Stepwise editing of a minibinder against a DUF4164 family protein

The target was a DUF4164 family protein from Hyphomicrobiales, possibly a single domain of it.

Target sequence: MGQTERRDTLLARRLDLVATVSALTSEAQRLNQKLSGIEMDVLRLELEIGRSGANAQLVRDLHEAEESAAALRHACTTCEERIAAAEGDIDDVDRSLAETGN

Starting binder sequence: DEDFIDFIQRILDFILDFRKGVRRRQKAARRSGESSGEEEEVEEIASIFFPIADILFDAIRDDLENQ

Backbone model:
């Protein structure tokens, strides 16, 4: 593979990796907005229980909200891990570009 | 065209630098243990910026494929 063809391949890969970072960042922001809403629901339910006393429905609703929050936190962590991996791949591509004399 | 390729790489660098800045401010807010007005502004700006960047990536990719 010639130097120009290798450089073009690396530049195309760089574009795809940056696009991946941006898409995952958008997804993480969407998940964080959803998580904020669920955390507000948890707080509201906790306050209602403290004010009016627990009942079976309120306890069930709180448990479901807490499970949703936990799932969203896990999804956010997974997104951040994938972003970090893609950023590492970008660093590798940049190193390879520097080695080809660009 | 080398000038166009260089311009694309500068756009990509800007997006990566913006992402790193957002992450730095998010980490600082987590260490303080509270959401600040600064963190809220950064998150709001990021929620607008990255979807626009995704549209720009599609346009760049389409442009390069049609050359």
């Amino acid at each position: 593979m010639g130097q120009t063809e290798r450089r073009d391949t690396l530049l195309a890969r760089r574009l795809d990796l940056v696009a991946t970072v941006s898409a995952l960042t958008s997804e993480a922001q969407r998940l964080n907005q959803k998580l904020s809403g669920i955390e507000m629901d948890v707080l509201r339910l906790e306050l209602e229980i403290g004010r009016s006393g627990a009942n079976a429905q309120l306890v069930r609703d709180l448990h479901e909200a807490e499970e949703s929050a936990a799932a969203l936190r896990h999804a956010c962590t997974t997104c951040e891990e994938r972003i970090a991996a893609a950023e590492g791949d970008i660093d590798d591509v940049d190193r390879s570009l520097a080695e080809t004399g660009n | 065209d080398e000038d166009f390729i260089d311009f694309i790489q500068r756009i990509l660098d800007f997006i990566l630098d913006f992402r790193k800045g957002v992450r730095r401010r998010q980490k600082a807010a987590r260490r303080s243990g509270e959401s600040s007005g600064e963190e809220e502004e950064v998150e709001e700006i990021a929620s607008i910026f990255f979807p626009i960047a995704d549209i720009l990536f599609d346009a760049i990719r389409d442009d390069l494929e049609n050359q």

The structures and binding effects described here, however plausible, were computed and not measured.

Step 1 tested I5V+R61I. The predicted outcome was a large loss of affinity. In the template, initially the starting design, I5 on the binder's first helix grazed target R7 and L11, while R61 on its second helix formed a salt bridge with target D16. Valine shortens the former side chain, and isoleucine removes the charge of the latter. The variant could not be placed confidently on the target, leaving no reliable new contacts to compare.

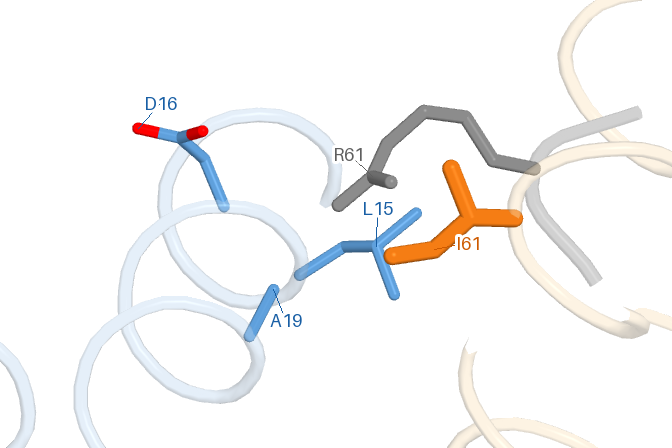
R61I beside target L15, D16 and A19, with the old side chain in gray, the new one in orange and target residues in blue. Only one of the repeated predictions is pictured each time, with dashes for its possible hydrogen bonds; a bond that most other predictions lack is treated as absent in the text.

In step 2, modeling suggested that Q9V+F57W greatly loosened binding relative to the template. Binder Q9 had rested against target L11 and hydrogen-bonded to target R14, a bond that valine's side chain cannot make. F57, on the second helix, had lain over target L15, V18, A19 and S22, where the larger tryptophan may have been hard to accommodate. No dependable binding mode emerged, and the template was retained.

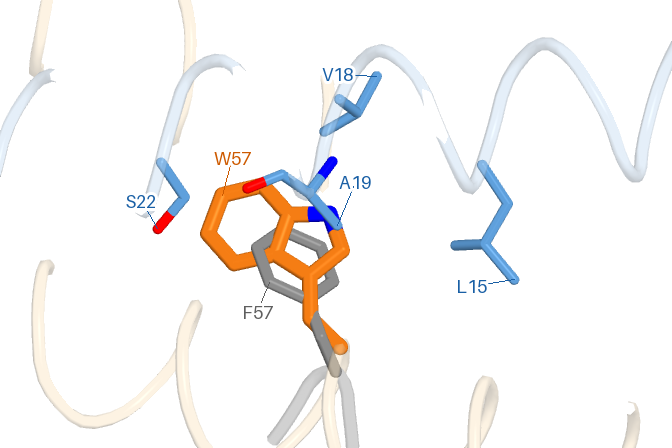
F57W with target L15, V18, A19 and S22.

With E2D+L64V, in step 3, the binder was predicted to hold the target less firmly. Both edits shortened side chains near the binder's ends. E2 had paired with target R7, and L64 had only brushed target L15. Aspartate keeps the negative charge with less reach, but the variant's position was too uncertain to show whether the pairing survived.

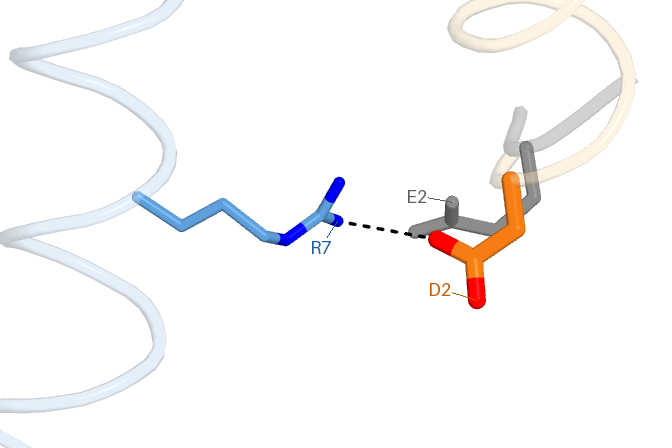
E2D with target R7.

The A46K+R61P variant of step 4 was computed to be a much weaker binder than the template. A46, on the second helix, had sat just within reach of target Q29, and lysine put a long, charged side chain there. Proline removed the bridge from binder R61 to target D16 and, lacking a backbone amide hydrogen, may also have disturbed the helix. The complex was not modeled with confidence.

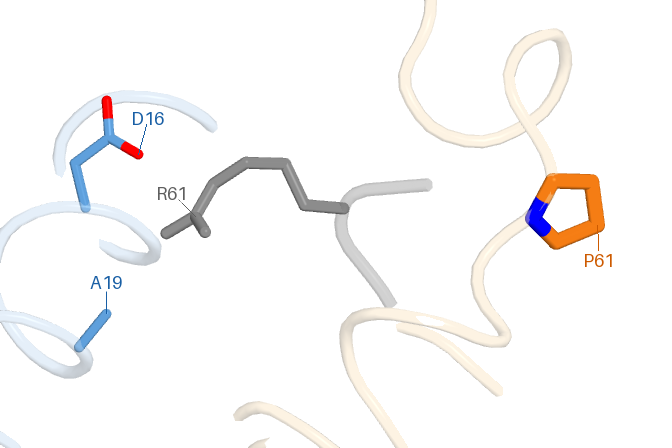
R61P near target D16 and A19, with the variant laid onto the earlier design's pose.

Step 5 introduced D13R+D54S, with a large predicted loss of affinity. Binder D13, on the first helix, had formed a salt bridge with target R14, so arginine would be expected to turn attraction into repulsion. D54, on the second helix, had hydrogen-bonded to target S22, which the shorter serine might not reach. Neither explanation could be checked, as no reliable arrangement was found.

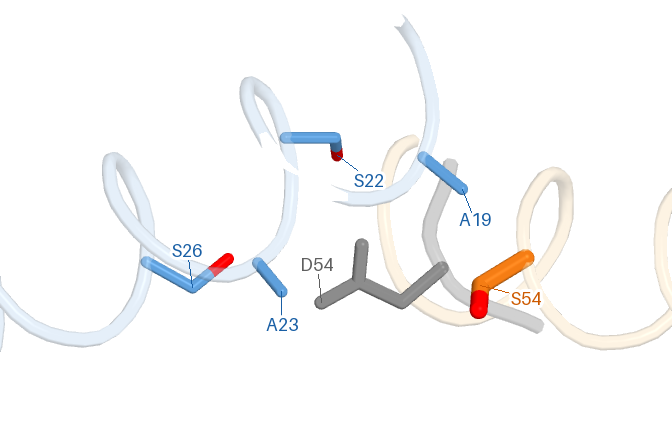
D54S near target A19, S22, A23 and S26, with the variant laid onto the earlier design's pose.

The model for step 6 indicated that L16Y+D54E loosened binding considerably. L16, on the first helix, had made hydrophobic contact with target V18 and I90. Tyrosine added bulk and a hydroxyl there, while glutamate lengthened the binder side chain that had bonded to target S22. The variant had no well-defined placement, and the loss could not be assigned to either edit.

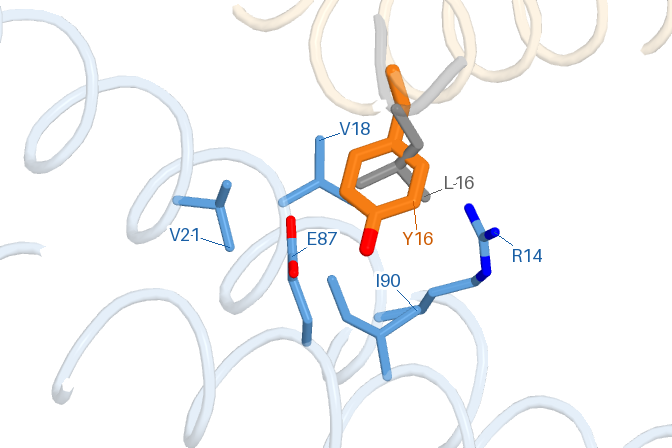
L16Y with target R14, V18, V21, E87 and I90.

Carrying A46N+F57W in step 7, the binder was expected to grip the target far less firmly. Asparagine replaced the small alanine near target Q29, and tryptophan again replaced the phenylalanine over target V18 and A19. The binding mode was again uncertain. A second large loss with W57 was consistent with excess bulk at that site, although this edit was never tested alone.

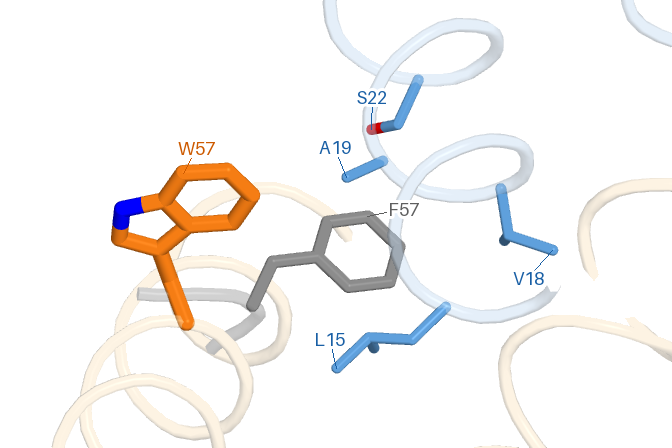
F57W near target L15, V18, A19 and S22, with the variant laid onto the earlier design's pose.

In step 8, the I15N+P51E variant was predicted to be a far weaker binder than the template. I15, on the first helix, had packed against target V18, a nonpolar surface that offers asparagine no hydrogen-bonding partner. P51, on the second helix, had made only glancing contact with target S26, and glutamate changed both its charge and its backbone freedom. No trustworthy complex was obtained.

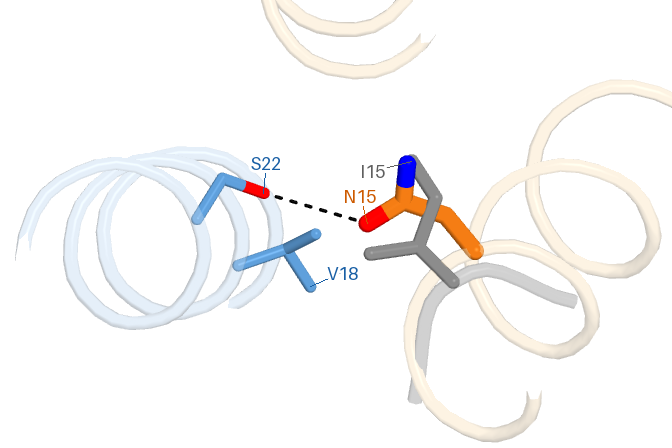
I15N with target V18 and S22.

Step 9 combined F57I+L64E, and the computed result was a large drop in affinity. Isoleucine kept binder position 57 hydrophobic, but its branch next to the backbone may have fitted poorly against target V18 and A19. Glutamate put a charge where L64 had skimmed the nonpolar target L15. Without a settled position for the variant, both explanations remained conjecture.

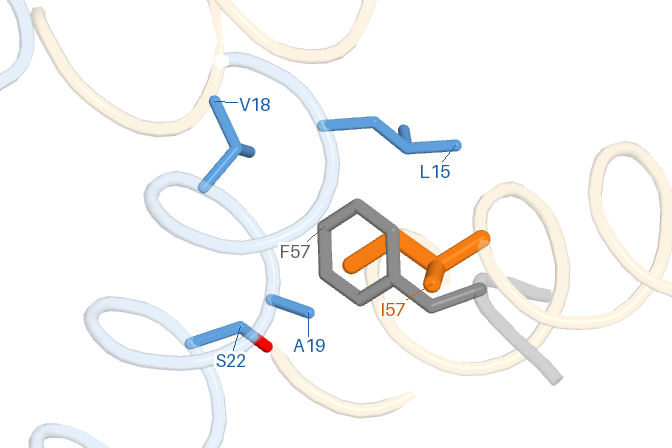
F57I with target L15, V18, A19 and S22.

Modeling in step 10 suggested that Q9R+P51E made binding much looser. Binder Q9 had been a neutral hydrogen-bond partner for target R14, and arginine brought a positive charge toward that residue and the nearby target R7. Repulsion was plausible, but the complex was uncertain, and P51E, near target S26, had also been present in the loss at step 8.

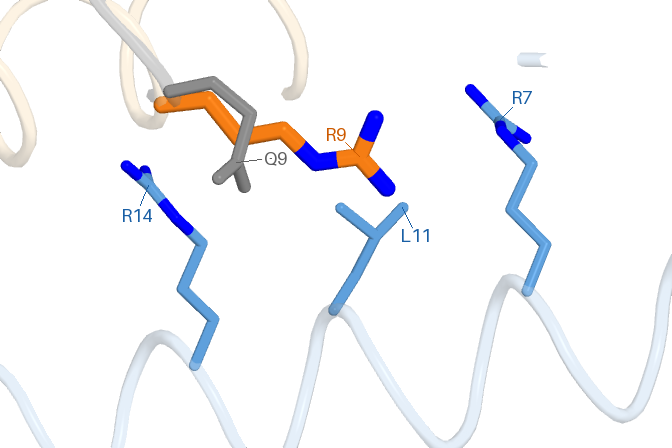
Q9R near target R7, L11 and R14, with the variant laid onto the earlier design's pose.

With E2R+L16V, in step 11, the binder held the target much less firmly in the prediction. Arginine reversed the charge that had paired with target R7. Valine shortened the binder side chain that had reached target V18 and I90, and it is also less suited to a helix than leucine. The model offered no reliable placement from which to separate these effects.

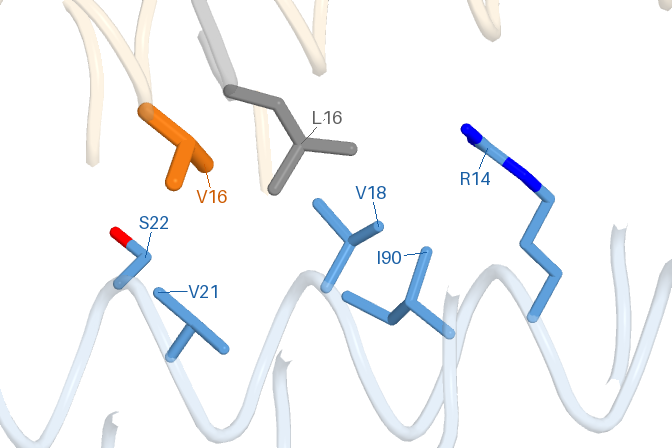
L16V with target R14, V18, V21, S22 and I90.

The E2R+F57Y variant of step 12 was computed to be a much weaker binder. The charge reversal opposite target R7 now came with a hydroxyl on the ring at binder position 57, which might have been costly to bury near target L15 and V18. The variant was not docked convincingly, and the starting design remained the template.

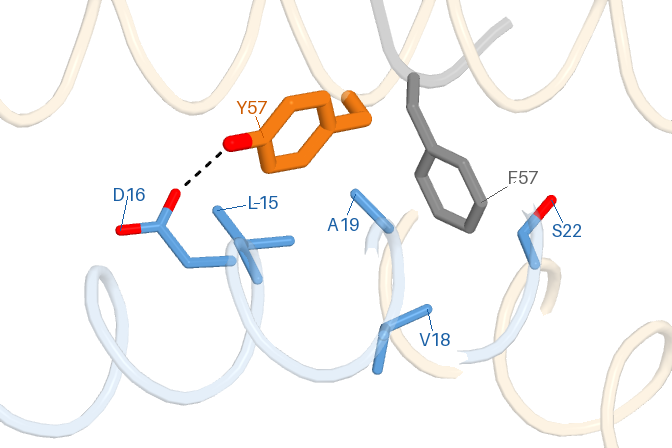
F57Y with target L15, D16, V18, A19 and S22.

Step 13 tested D3E+R19A. The predicted outcome was a large gain of affinity. Binder position 3 made no stable target contact with either residue. R19, on the first helix, had packed against target V21 and I83 and formed salt bridges with target E80 and E87. Alanine gave these up and lay against target T25 instead. Binder V22 and R23 also came to rest on T25, with R23 hydrogen-bonding to it, while binder D54 lost its bond to target S22.

Removing the long arginine may have let the first helix seat more closely, which would show that salt bridges need not repay the room they occupy. A contribution from D3E could not be excluded. Both edits were carried forward as the new template.

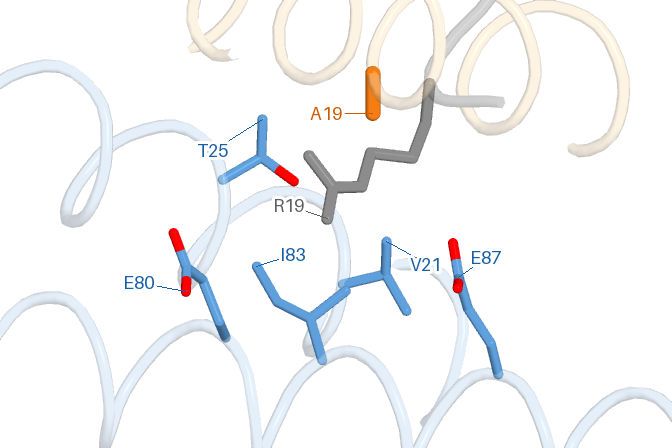
R19A with target V21, T25, E80, I83 and E87.

The modeled complex in step 14 suggested that L16Y+R61L left binding about unchanged. In this template, binder L16 touched target V18, V21 and I90, and tyrosine exchanged the V18 contact for one with target E87. L61 lost the bridge to target D16 and only grazed target L15. Binder R23 gave up its hydrogen bond to target T25, but it and binder K27 paired with target E80, perhaps in compensation. Unlike in step 6, tyrosine at position 16 was tolerated, although both the template and the accompanying edit differed. The edits were not kept.

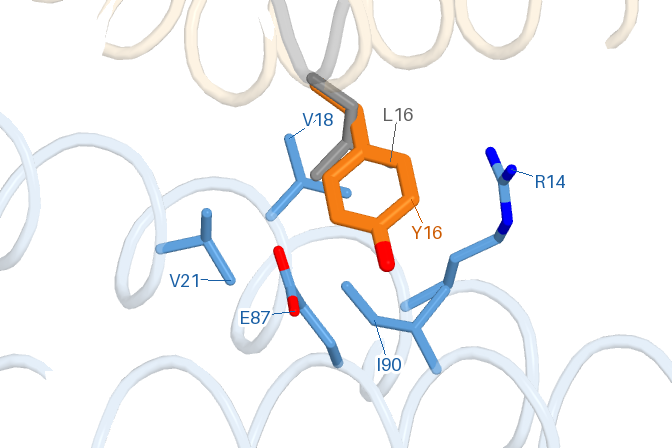
L16Y with target R14, V18, V21, E87 and I90.

With R23Q+E43D, in step 15, the binder was predicted to hold the target about as firmly as before. R23, on the first helix, had bonded to target T25, packed against T25 and I83, and formed a salt bridge with target E87. Glutamine offered neutral hydrogen bonds to T25 and E87. On the second helix, E43 had skimmed target Q29 and Q33, whereas D43 packed against and hydrogen-bonded to Q29. Binder R30 gained a bridge to target E80, but binder I15 and L16 left target V18, and binder Q26 left target N32. These changes apparently balanced, and the template stayed.

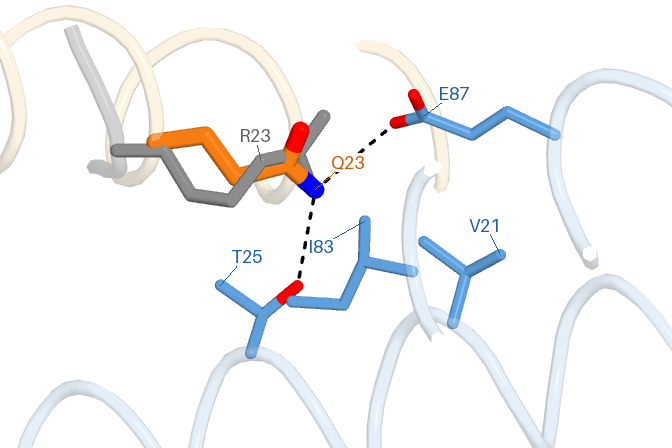
R23Q with target V21, T25, I83 and E87.

In step 16, the E2K+R23E variant was computed to be a roughly equivalent binder. K2 lost the bridge to target R7 and found no steady partner. E23 still touched target I83, but lost target T25 and sat near the like charge of target E87. The binder's contacts with target V18 through I15 and L16, and with target N32 through Q26, also disappeared. Possibly offsetting this, binder K20 met target E87, K27 met target E80, and R30 formed a bridge to E80. Neither original salt bridge seemed indispensable in this template, which was retained.

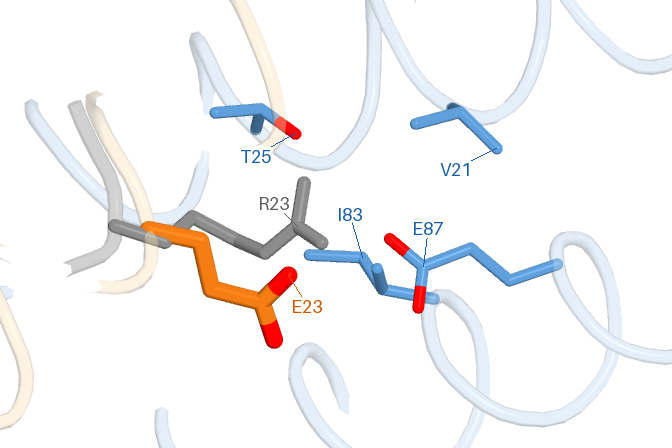
R23E with target V21, T25, I83 and E87.

Step 17 introduced E2Q+L12G, with a large predicted loss of affinity. Q2 no longer engaged target R7. L12, on the first helix, had covered target L15 and V18, whereas glycine scarcely reached target R14 and V18. Binder Q9 lost its hydrogen bond to R14, and binder R30 gained one to target S36. Because losing the R7 bridge had been tolerated in step 16, L12G was the likelier cause: glycine removes hydrophobic packing and tends to destabilize helices.

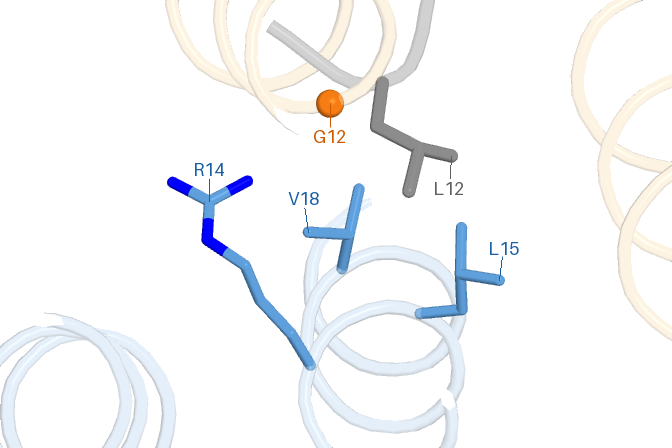
L12G with target R14, L15 and V18.

The model for step 18 suggested that Q26Y+F57L tightened binding relative to the template. Y26, on the first helix, lay against target N32 as glutamine had, but with a broader, aromatic surface. F57 had touched target V18, A19 and S22, while the smaller L57 packed only on A19. Binder A46 gained packing on target Q29, and binder V22 left target T25. The contacts did not clearly explain the gain. Leucine may have fitted better than the larger aromatics or the differently branched isoleucine tried earlier, but those were tested on another template, and Y26 could have been responsible. Both edits were carried forward.

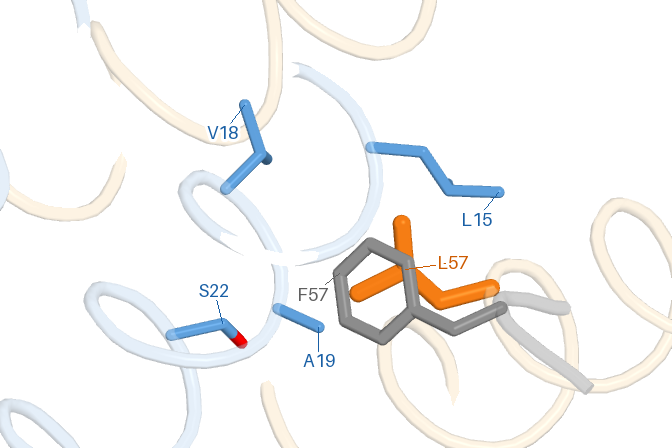
F57L with target L15, V18, A19 and S22.

With F50Q+A53N, in step 19, the binder was expected to hold the target less firmly than the template did. F50, on the second helix, had spread across target S22, T25 and S26, whereas glutamine reached only S26. N53, like the alanine before it, merely brushed target S22. New packing of binder V22 on target T25, and of binder Y26 on target A28 and Q29, apparently did not compensate. The broad phenyl ring may suit these small polar residues better than a flexible amide, although the edits were not separated. Neither was kept.

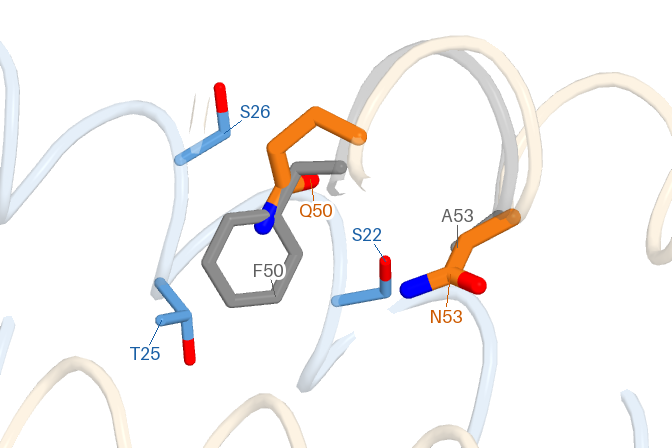
F50Q+A53N with target S22, T25 and S26.

The best design overall was that of step 18, carrying D3E+R19A+Q26Y+F57L. It had a confidently modeled interface and was predicted to bind far better than the starting design.

Final binder sequence: DEEFIDFIQRILDFILDFAKGVRRRYKAARRSGESSGEEEEVEEIASIFFPIADILLDAIRDDLENQ

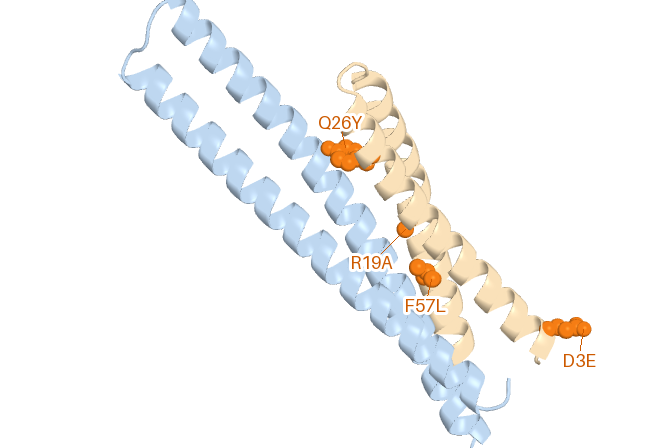
The whole final complex, with the target in pale blue, the binder in pale orange and side chains that differ from the start as orange spheres.

The predictions favored a binder that covered the target's helical face with nonpolar side chains of suitable size. Binder L12, I15, L16 and I60 covered the patch formed by target L15, V18, V21 and I90, and binder F50 lay across target S22, T25 and S26. The largest predicted gain came with a small residue at binder position 19, facing target T25. A further gain came with leucine at 57, against target A19, and tyrosine at 26, against target N32. All edits were paired, so these preferences remained inferences.

Around this core, the favored design matched the target's charges, with binder E2 opposite target R7, Q9 and D13 opposite R14, R23 opposite E87, R30 opposite E39, and R61 opposite D16. The bridges from positions 2, 23 and 61 could be lost with little predicted change in the step 13 template, where other charged contacts arose, so they appeared less critical than packing. The predictions argued against glycine at binder position 12, polar replacements at 15 or 50, and a return to arginine at 19. More tentatively, since those complexes were uncertain, they disfavored tryptophan, tyrosine or isoleucine at 57, proline at 61, and positive charges facing target R14.